# Tuning an antibody against cytochrome c2

The target is cytochrome c2 from Roseospirillum parvum: MMVTATLIVGTLATVAPVSTSGALAQDAARGARLAAEHCARCHYLTPELGNSDIGPGLVGVTNRPPGSGAAGPGPANDSYPYGEDFKQAMALNPWQWTGQTLDAYIRDPTLFLRQRLGRKEARSKMTYKIPDPGDRADIIEFLRQLR

The starting binder is an antibody Fv: VH: QVQLVQSGAEVKKPGSSVKVSCKASGGSFSSGVYGWVRQAPGQGLEWVGSVDASFGGTNYARKFQGRVTITADKSSNIAYMELTSLRFEDTAVYYCAREGRRRLPSGQPVGTYVMAVWGQGTTVTVSS VL: QSALTQPPSASGSPGQSVTISCTGTYNDVRYFIYVSWYQQHAGKVPKLMIFENSERPSGVPDRFSGSKSGNTASLTVSGLQAEDEADYYCSSLDFLTYRFVFGGGTKLTVL

Predicted starting complex, target first:
Amino acid sequence: MMVTATLIVGTLATVAPVSTSGALAQDAARGARLAAEHCARCHYLTPELGNSDIGPGLVGVTNRPPGSGAAGPGPANDSYPYGEDFKQAMALNPWQWTGQTLDAYIRDPTLFLRQRLGRKEARSKMTYKIPDPGDRADIIEFLRQLR
Amino acid sequence: QVQLVQSGAEVKKPGSSVKVSCKASGGSFSSGVYGWVRQAPGQGLEWVGSVDASFGGTNYARKFQGRVTITADKSSNIAYMELTSLRFEDTAVYYCAREGRRRLPSGQPVGTYVMAVWGQGTTVTVSS
Amino acid sequence: QSALTQPPSASGSPGQSVTISCTGTYNDVRYFIYVSWYQQHAGKVPKLMIFENSERPSGVPDRFSGSKSGNTASLTVSGLQAEDEADYYCSSLDFLTYRFVFGGGTKLTVL
Repeated sequence: MMVTATLIVGTLATVAPVSTSGALAQDAARGARLAAEHCARCHYLTPELGNSDIGPGLVGVTNRPPGSGAAGPGPANDSYPYGEDFKQAMALNPWQWTGQTLDAYIRDPTLFLRQRLGRKEARSKMTYKIPDPGDRADIIEFLRQLR
Repeated sequence: QVQLVQSGAEVKKPGSSVKVSCKASGGSFSSGVYGWVRQAPGQGLEWVGSVDASFGGTNYARKFQGRVTITADKSSNIAYMELTSLRFEDTAVYYCAREGRRRLPSGQPVGTYVMAVWGQGTTVTVSS
Repeated sequence: QSALTQPPSASGSPGQSVTISCTGTYNDVRYFIYVSWYQQHAGKVPKLMIFENSERPSGVPDRFSGSKSGNTASLTVSGLQAEDEADYYCSSLDFLTYRFVFGGGTKLTVL
């Protein structure tokens, strides 16, 4: 978890405020609300349900290989039918879910797959994008804690 | 257009079990999430639990945990709710409902967080 | 006890507007991201009237409107008609656990 401290000293116009960090703060509580508003429409966030037919379950996603099955009841949840381009990208140029790869993926999943495959025809089944970097940072911190 | 038709009324004794069926027609059963909502006489609506018909995952209200089993049979397009150890307080109309979905302009299907289509209800009476 | 609180009754005369509230407790703030409203006439099945706080399904008249501010959602019925006499339930979903909850219901009487 990244901890940032921002110290703002706003008195005289000639006295510069003290800044301790230029990095974005990560807020898992705000991330939970954002995930509920944006991710939960397609992804279950509880292990009791596992996968949806729209998208894979996200519980534990940061701790499992990309393209692997979600935790959930019964063998149907051991796998999820990821799209062919997702599977090809993992086969050709494998990655792990890190802050950087999650940020790139949820920003533009299709672009992420196109870059990994070197093919402009590649498509993600997830077409939803999260353009705001602060929103992505908070969602990612929430996903790290979603176990 | 999905339609939900439920099994008929049941009269049960305390301590027994009931299994209510909900047959879906007019749409894809396996792409649906089916919830069960009950209503005791003169009372409000109460969610019992739900099942994802594609993957079989279930979620139950805490007060029913341990007494309810909700299943989906893809071969027959029927969702079931079984409630065991029946009590007089379980007397209610039990509704099945299918959760709503829509598509965003991008074509992305999303859930709408609601019970959009309802069955006709099944009256379960627990009496000695 | 429901995590969503509604007044037990509301009333109005034909042509008036009536607003029904649905308030969550501080501890249940997750339930108030998206609120839906259901209408139920006596002896009938519930019908979805509002979803995602303010959206109307196809076929629901625009005199039914929804809004949400903070922990309180509201259903407003304008141009009240006799057939609007029914029970009204708010509902929400805990998106982390995927558990639904209904408010206790409001009996709307048209005078």

Binder residues carry H: for the heavy chain or L: for the light chain, numbered sequentially along each. Residues without a prefix belong to the target.

The site combines helical surface with several loops. At the start, the light chain lies along the helix from Arg33 to Ala40 and reaches Tyr44 and Leu49. CDR-H2 meets the loop around Asp53, while the long CDR-H3 spans Arg41, Cys42, Thr127 and Tyr128.

All structures and binding changes here come from a prediction model, and none is measured. Each variant is built on, and compared with, the best design so far, called the incumbent.

## 1. H:Gly111Glu + L:Glu52Tyr

Problem: Does H:Gly111Glu + L:Glu52Tyr damage binding to the target?

Solution: It does; predicted binding suffers badly, and the starting design remains the incumbent.

Both original residues hold Arg41: H:Gly111 in CDR-H3 through a backbone hydrogen bond, and L:Glu52 in CDR-L2 through a salt bridge. The variant cannot be placed on the target reliably, so its contacts are unknown. Tyrosine cannot supply the lost charge, and the new glutamate may be unwelcome near Asp53, but either mutation could be responsible.

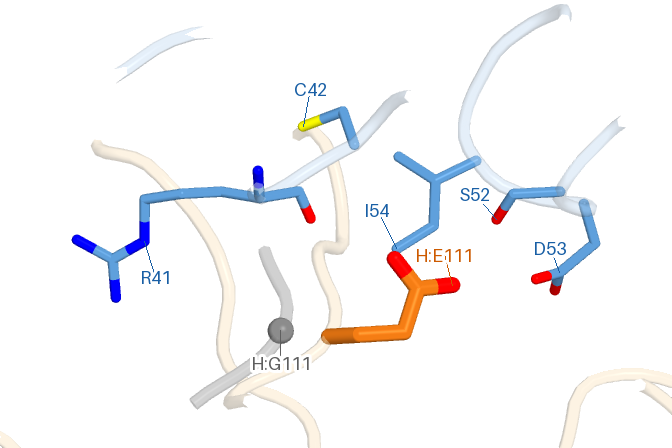
H:Gly111Glu overlaid on the earlier pose, with the old residue in gray, the new one in orange, and target residues including Arg41 and Asp53 in blue. Each close-up shows one of several predicted models, with close polar atoms joined by dashes; the description keeps to bonds found in a majority of the models.

## 2. H:Phe55Leu + H:Gly111Lys

Problem: Does H:Phe55Leu + H:Gly111Lys weaken binding?

Solution: No, it strengthens predicted binding, and this variant becomes the incumbent.

H:Lys111 keeps the backbone bond to Arg41 and adds packing and a hydrogen bond with Tyr44, as suits a long side chain with a polar tip. Nearby, H:Pro109 gains contact with Ile54. In CDR-H2, H:Phe55 covered Asn51, Ser52, Asp53, Ala76 and Tyr80, whereas leucine reaches only Asn51. The gains may outweigh that loss, though the mutations are not tested separately.

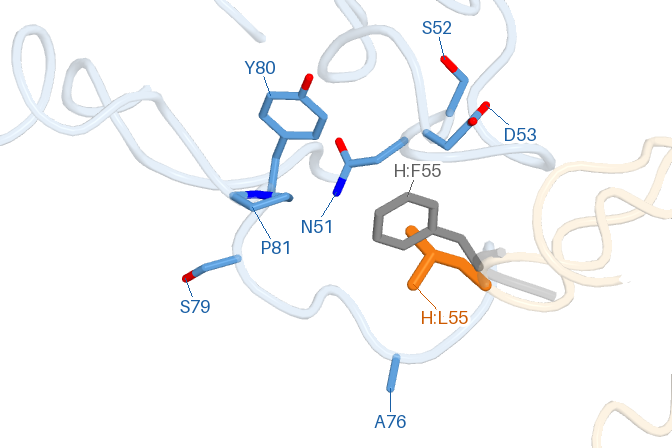
H:Phe55Leu beside Asn51, Ser52, Asp53, Ala76 and Tyr80.

## 3. L:Ile33Arg + L:Tyr98Phe

Problem: Does L:Ile33Arg + L:Tyr98Phe weaken or strengthen the association with the target?

Solution: It does neither in the prediction, so the incumbent stays.

In CDR-L1, L:Ile33 rests on Ala36 and Glu37; arginine gives up Ala36 and forms a salt bridge with Glu37. In CDR-L3, L:Phe98 keeps tyrosine's contacts with Tyr44 and Leu49 and adds Ala40, Leu45 and Thr46, while L:Leu96 loses Leu45. The hydroxyl seems dispensable, and the new salt bridge may only repay the cost of shedding water.

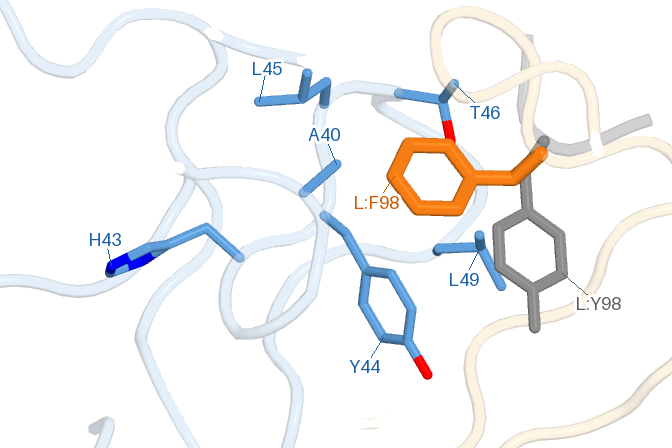
L:Tyr98Phe among Ala40, Tyr44, Leu45, Thr46 and Leu49.

## 4. H:Leu104Met + L:Tyr98Leu

Problem: What does H:Leu104Met + L:Tyr98Leu do to the interaction?

Solution: Nothing notable; the modelled interaction holds, and neither mutation is kept.

H:Leu104 in CDR-H3 lies against Tyr128, but methionine leaves it and merely grazes Arg41. L:Leu98 preserves the contacts with Tyr44 and Leu49, although L:Leu96 again loses Leu45. This suggests that a nonpolar side chain at L:98 can serve without an aromatic ring.

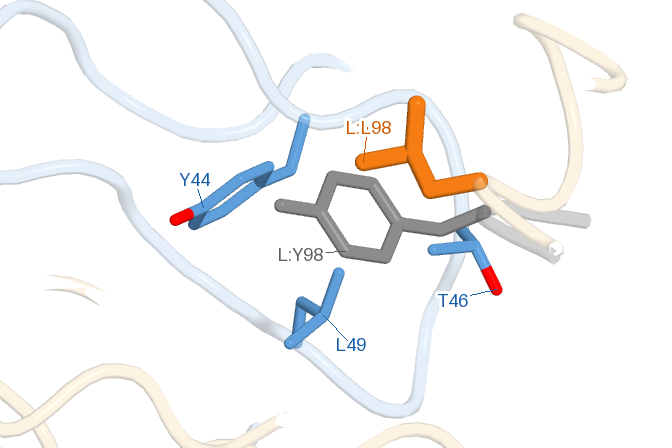
L:Tyr98Leu next to Tyr44, Thr46 and Leu49.

## 5. H:Leu55His + L:Tyr98Glu

Problem: Does H:Leu55His + L:Tyr98Glu leave the target bound more firmly than the incumbent does?

Solution: No, less firmly by prediction, and the variant is dropped.

H:His55 still touches Asn51 and adds hydrogen bonds to the backbones of Leu49 and Asn51. L:Glu98 contacts Tyr44, Thr46 and Leu49, putting a charge where three uncharged side chains have worked. Partly burying that carboxylate is a plausible cost, though histidine may share the blame. H:Lys111 gains a backbone bond to Arg41 but stops packing against Tyr44, and H:Pro109 loses Ile54.

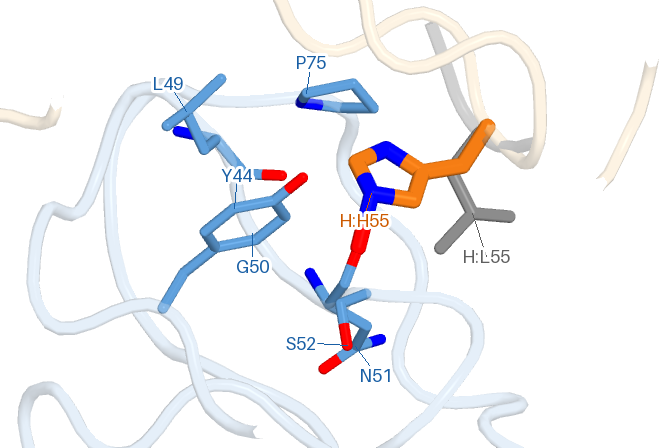
H:Leu55His near Tyr44, Leu49 and Asn51.

## 6. H:Ser106His + L:Leu96Phe

Problem: Does H:Ser106His + L:Leu96Phe harm binding?

Solution: It doesn't; predicted binding is stable, and the incumbent stands.

H:Ser106 in CDR-H3 only brushes Thr127, so little is lost when histidine finds no lasting partner. In CDR-L3, L:Phe96 extends leucine's contacts with Leu45 and Phe142 to Ala32 and Ala36. L:Tyr34 also gains a hydrogen bond to the Glu37 backbone. The nonpolar patch accommodates the ring, but the extra contacts bring no evident reward.

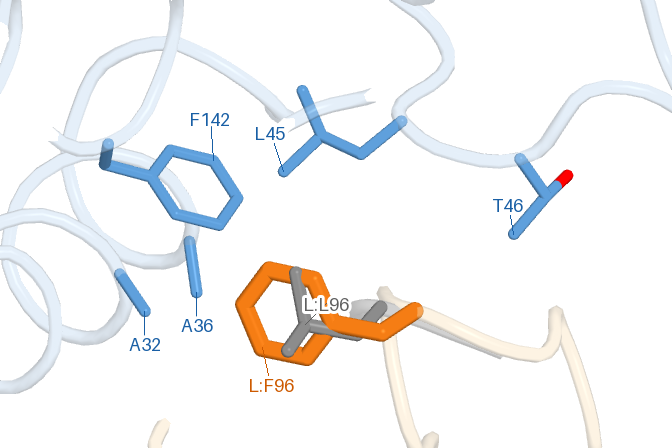
L:Leu96Phe among Ala32, Ala36, Leu45 and Phe142.

## 7. L:Tyr31Ile + L:Tyr34Phe

Problem: Does L:Tyr31Ile + L:Tyr34Phe weaken binding?

Solution: No, computed binding looks unaffected, and the pair is set aside.

Both positions lie in CDR-L1. L:Tyr31 touches Ala32, a contact the shorter isoleucine does not sustain. L:Phe34 lies against Arg41 just as tyrosine does. The Ala32 contact appears peripheral, and a plain ring seems sufficient beside the arginine.

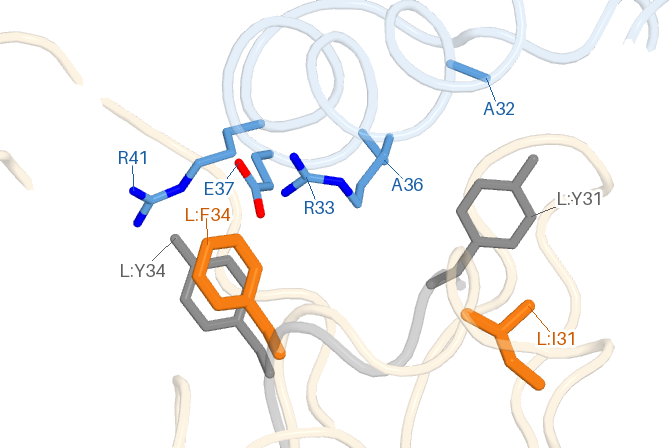
L:Tyr31Ile and L:Tyr34Phe beside Ala32, Arg33, Glu37 and Arg41.

## 8. H:Ser31Arg + L:Phe95Gly

Problem: Does H:Ser31Arg + L:Phe95Gly weaken or strengthen the association?

Solution: It strengthens the predicted association, and both mutations join the incumbent.

In CDR-H1, H:Ser31 hardly reaches Asp53, while arginine packs against it. The opposite charges may help, although no salt bridge appears. In CDR-L3, glycine removes the ring resting on Ala36 and Ala40, leaving only glancing contacts. L:Leu96 trades Leu45 and Phe142 for Ala32, and H:Lys111 gains a backbone bond to Arg41. The interface may be resettling, but these contacts do not reveal which mutation helps.

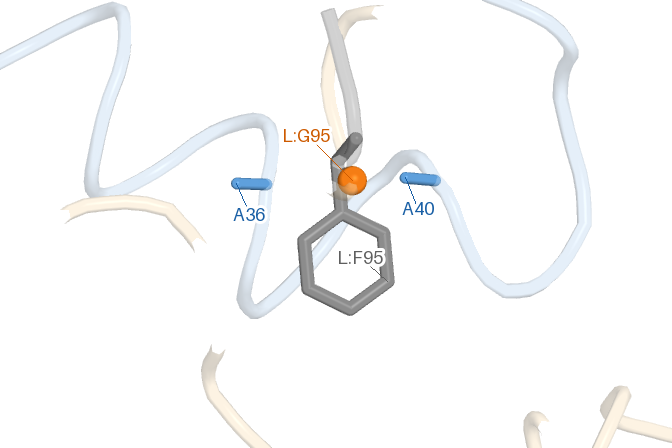
L:Phe95Gly facing Ala36 and Ala40.

## 9. H:Pro109Glu + L:Gly95Arg

Problem: What does H:Pro109Glu + L:Gly95Arg do to the interaction?

Solution: The predicted interaction changes little, so the incumbent is retained.

L:Arg95 refills the space over Ala36 and Ala40 and hydrogen-bonds to the Ala36 backbone, while other light-chain residues gain Glu37, Leu45 and Thr46. In CDR-H3, glutamate only skims Cys42 and Ile54, where proline packed against Ile54. H:Tyr113 loses its hold on Arg41, and H:Lys111 loses a backbone bond to it. Light-chain gains may cancel heavy-chain losses.

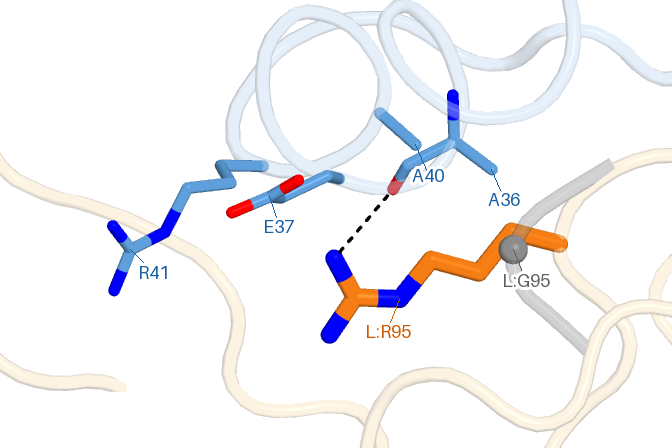
L:Gly95Arg beside Ala36, Glu37, Ala40 and Arg41.

## 10. H:Asp52Ser + H:Gln108Leu

Problem: Is the target held more firmly with H:Asp52Ser + H:Gln108Leu?

Solution: No, it is predicted to be held less firmly, and the variant is discarded.

H:Asp52 in CDR-H2 packs against and hydrogen-bonds to Tyr44; the shorter serine has no steady contact. H:Gln108 in CDR-H3 touches Cys42 and hydrogen-bonds to Thr127 and the backbones of Thr127 and Tyr128. Leucine, lacking the amide, only packs against Tyr128. L:Tyr34 also loses a hydrogen bond to Arg41, while L:Leu96 regains Phe142. The missing polar bonds probably explain the decline, though either mutation could dominate.

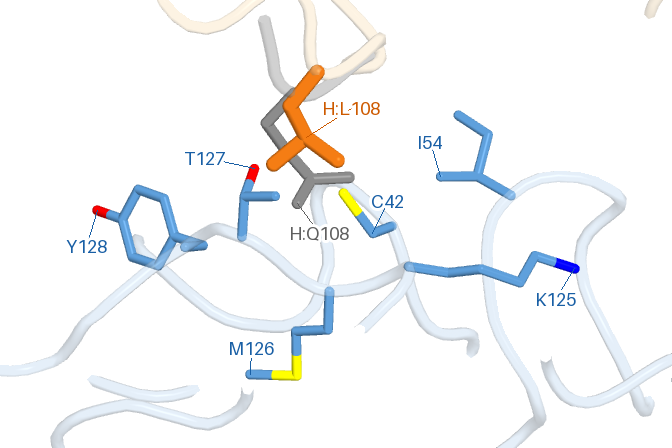
H:Gln108Leu near Cys42, Thr127 and Tyr128.

## 11. H:Leu55Phe + H:Tyr113Phe

Problem: Does H:Leu55Phe + H:Tyr113Phe damage binding?

Solution: It doesn't; predicted binding improves, making this the incumbent.

Restoring H:Phe55 extends its reach from Asn51 alone to Ser52, Ala76 and Tyr80 too. In CDR-H3, H:Phe113 still lies on Ala40 and Arg41 but loses tyrosine's hydrogen bonds to their backbones. L:Tyr34 swaps its hydrogen bond from Arg41 to the Glu37 backbone, and L:Leu96 recovers Phe142. Broader packing by the ring at H:55 is a plausible contributor, but its effect cannot be separated from the change at H:113.

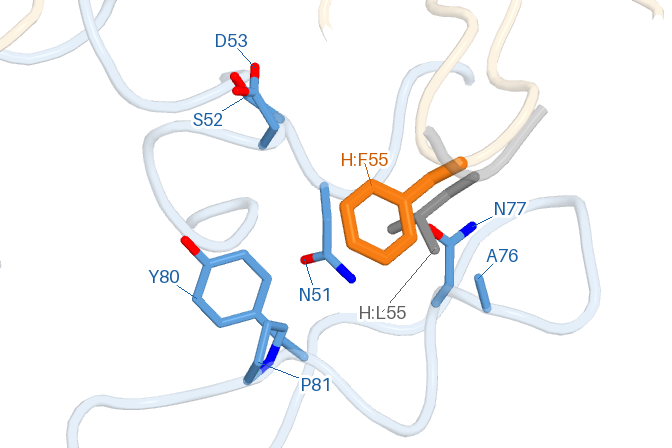
H:Leu55Phe among Asn51, Ser52, Ala76 and Tyr80.

## 12. H:Ser106Asn + L:Val29Ile

Problem: Does H:Ser106Asn + L:Val29Ile weaken binding?

Solution: No, modelled binding is about the same, and the incumbent carries on.

H:Ser106 now hydrogen-bonds to Thr127, and asparagine substitutes a bond to that residue's backbone. In CDR-L1, L:Val29 touches Arg33, while isoleucine makes no persistent contact. One polar link apparently replaces another, and the Arg33 contact seems to matter little.

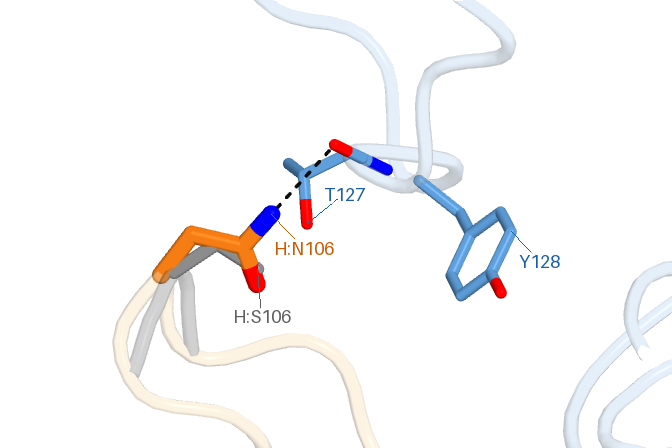
H:Ser106Asn beside Thr127 and Tyr128.

## 13. H:Ser54Ala + H:Thr58Leu

Problem: Does H:Ser54Ala + H:Thr58Leu weaken or strengthen the association?

Solution: Neither, according to the prediction, so these mutations are left behind.

Both sit in CDR-H2. Alanine turns serine's faint contact with Asp53 into packing, while leucine, like threonine, only grazes Glu48 and Leu49. Neither hydroxyl was bonded to the target, which may explain why removing them is tolerated.

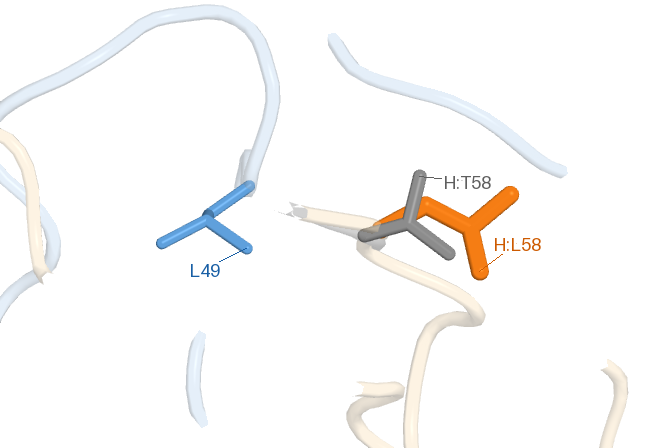
H:Thr58Leu near Leu49.

## 14. H:Val110Ile + L:Leu96Asn

Problem: What does H:Val110Ile + L:Leu96Asn do to the interaction?

Solution: Nothing much; the computed interaction holds, and the incumbent is unchanged.

H:Ile110 in CDR-H3 lies against Arg41 as valine does. L:Asn96 exchanges packing on Ala32 and Phe142 for a hydrogen bond to the Ala32 backbone. Elsewhere, H:Phe55 shifts from Ala76 toward Gly74 and Pro75, H:Leu104 loses Tyr128, H:Gln108 loses Cys42, and H:Asp52 nears the like-charged Asp53. The contacts do not explain why these losses cost so little.

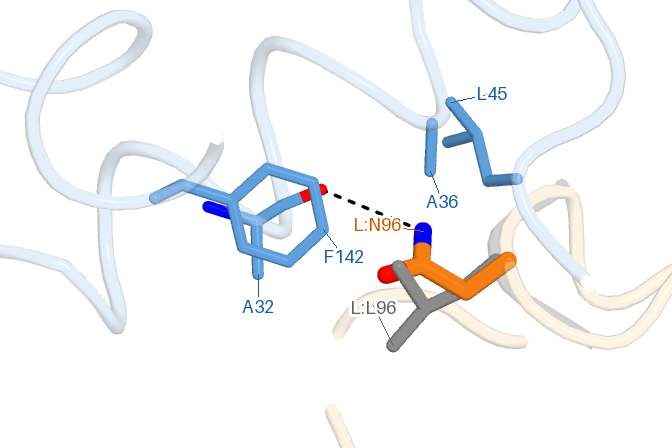
L:Leu96Asn among Ala32, Ala36, Leu45 and Phe142.

## The resulting design

The best design overall is variant 11: VH: QVQLVQSGAEVKKPGSSVKVSCKASGGSFSRGVYGWVRQAPGQGLEWVGSVDASFGGTNYARKFQGRVTITADKSSNIAYMELTSLRFEDTAVYYCAREGRRRLPSGQPVKTFVMAVWGQGTTVTVSS VL: QSALTQPPSASGSPGQSVTISCTGTYNDVRYFIYVSWYQQHAGKVPKLMIFENSERPSGVPDRFSGSKSGNTASLTVSGLQAEDEADYYCSSLDGLTYRFVFGGGTKLTVL

It carries H:Ser31Arg + H:Gly111Lys + H:Tyr113Phe + L:Phe95Gly, with H:55 back at its original phenylalanine. Its interface is modelled with confidence, and its predicted binding is far better than the starting design's.

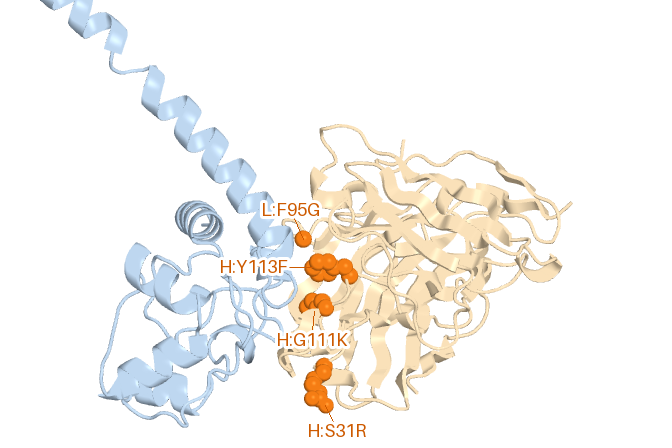
The final complex, with the target in pale blue, the binder in pale orange and side chains that differ from the start as orange spheres.

## What this target wants

Every variant changes two residues, so the preferences at single positions are inferences.

The predictions favor surrounding Arg41 and Tyr44. Arg41 takes a salt bridge from L:Glu52, backbone bonds from H:Lys111, and packing from a branched residue at H:110 and rings at H:113 and L:34. Tyr44 takes hydrogen bonds from H:Asp52 and H:Lys111, plus an uncharged, hydrophobic neighbor at L:98.

Around Asp53, they favor positive charge from H:Arg31 and H:Arg101, with H:Phe55 spread across the adjacent loops. At Thr127 and Tyr128, they favor the hydrogen-bonding amide of H:Gln108. Glycine suffices at L:95, and L:96 and H:106 accept varied side chains without predicted gain.

The changes to avoid are those found in the pairs predicted to bind more weakly: glutamate at H:111 with loss of L:Glu52, glutamate at L:98 with histidine at H:55, and removal of the hydrogen bonds made by H:Asp52 and H:Gln108.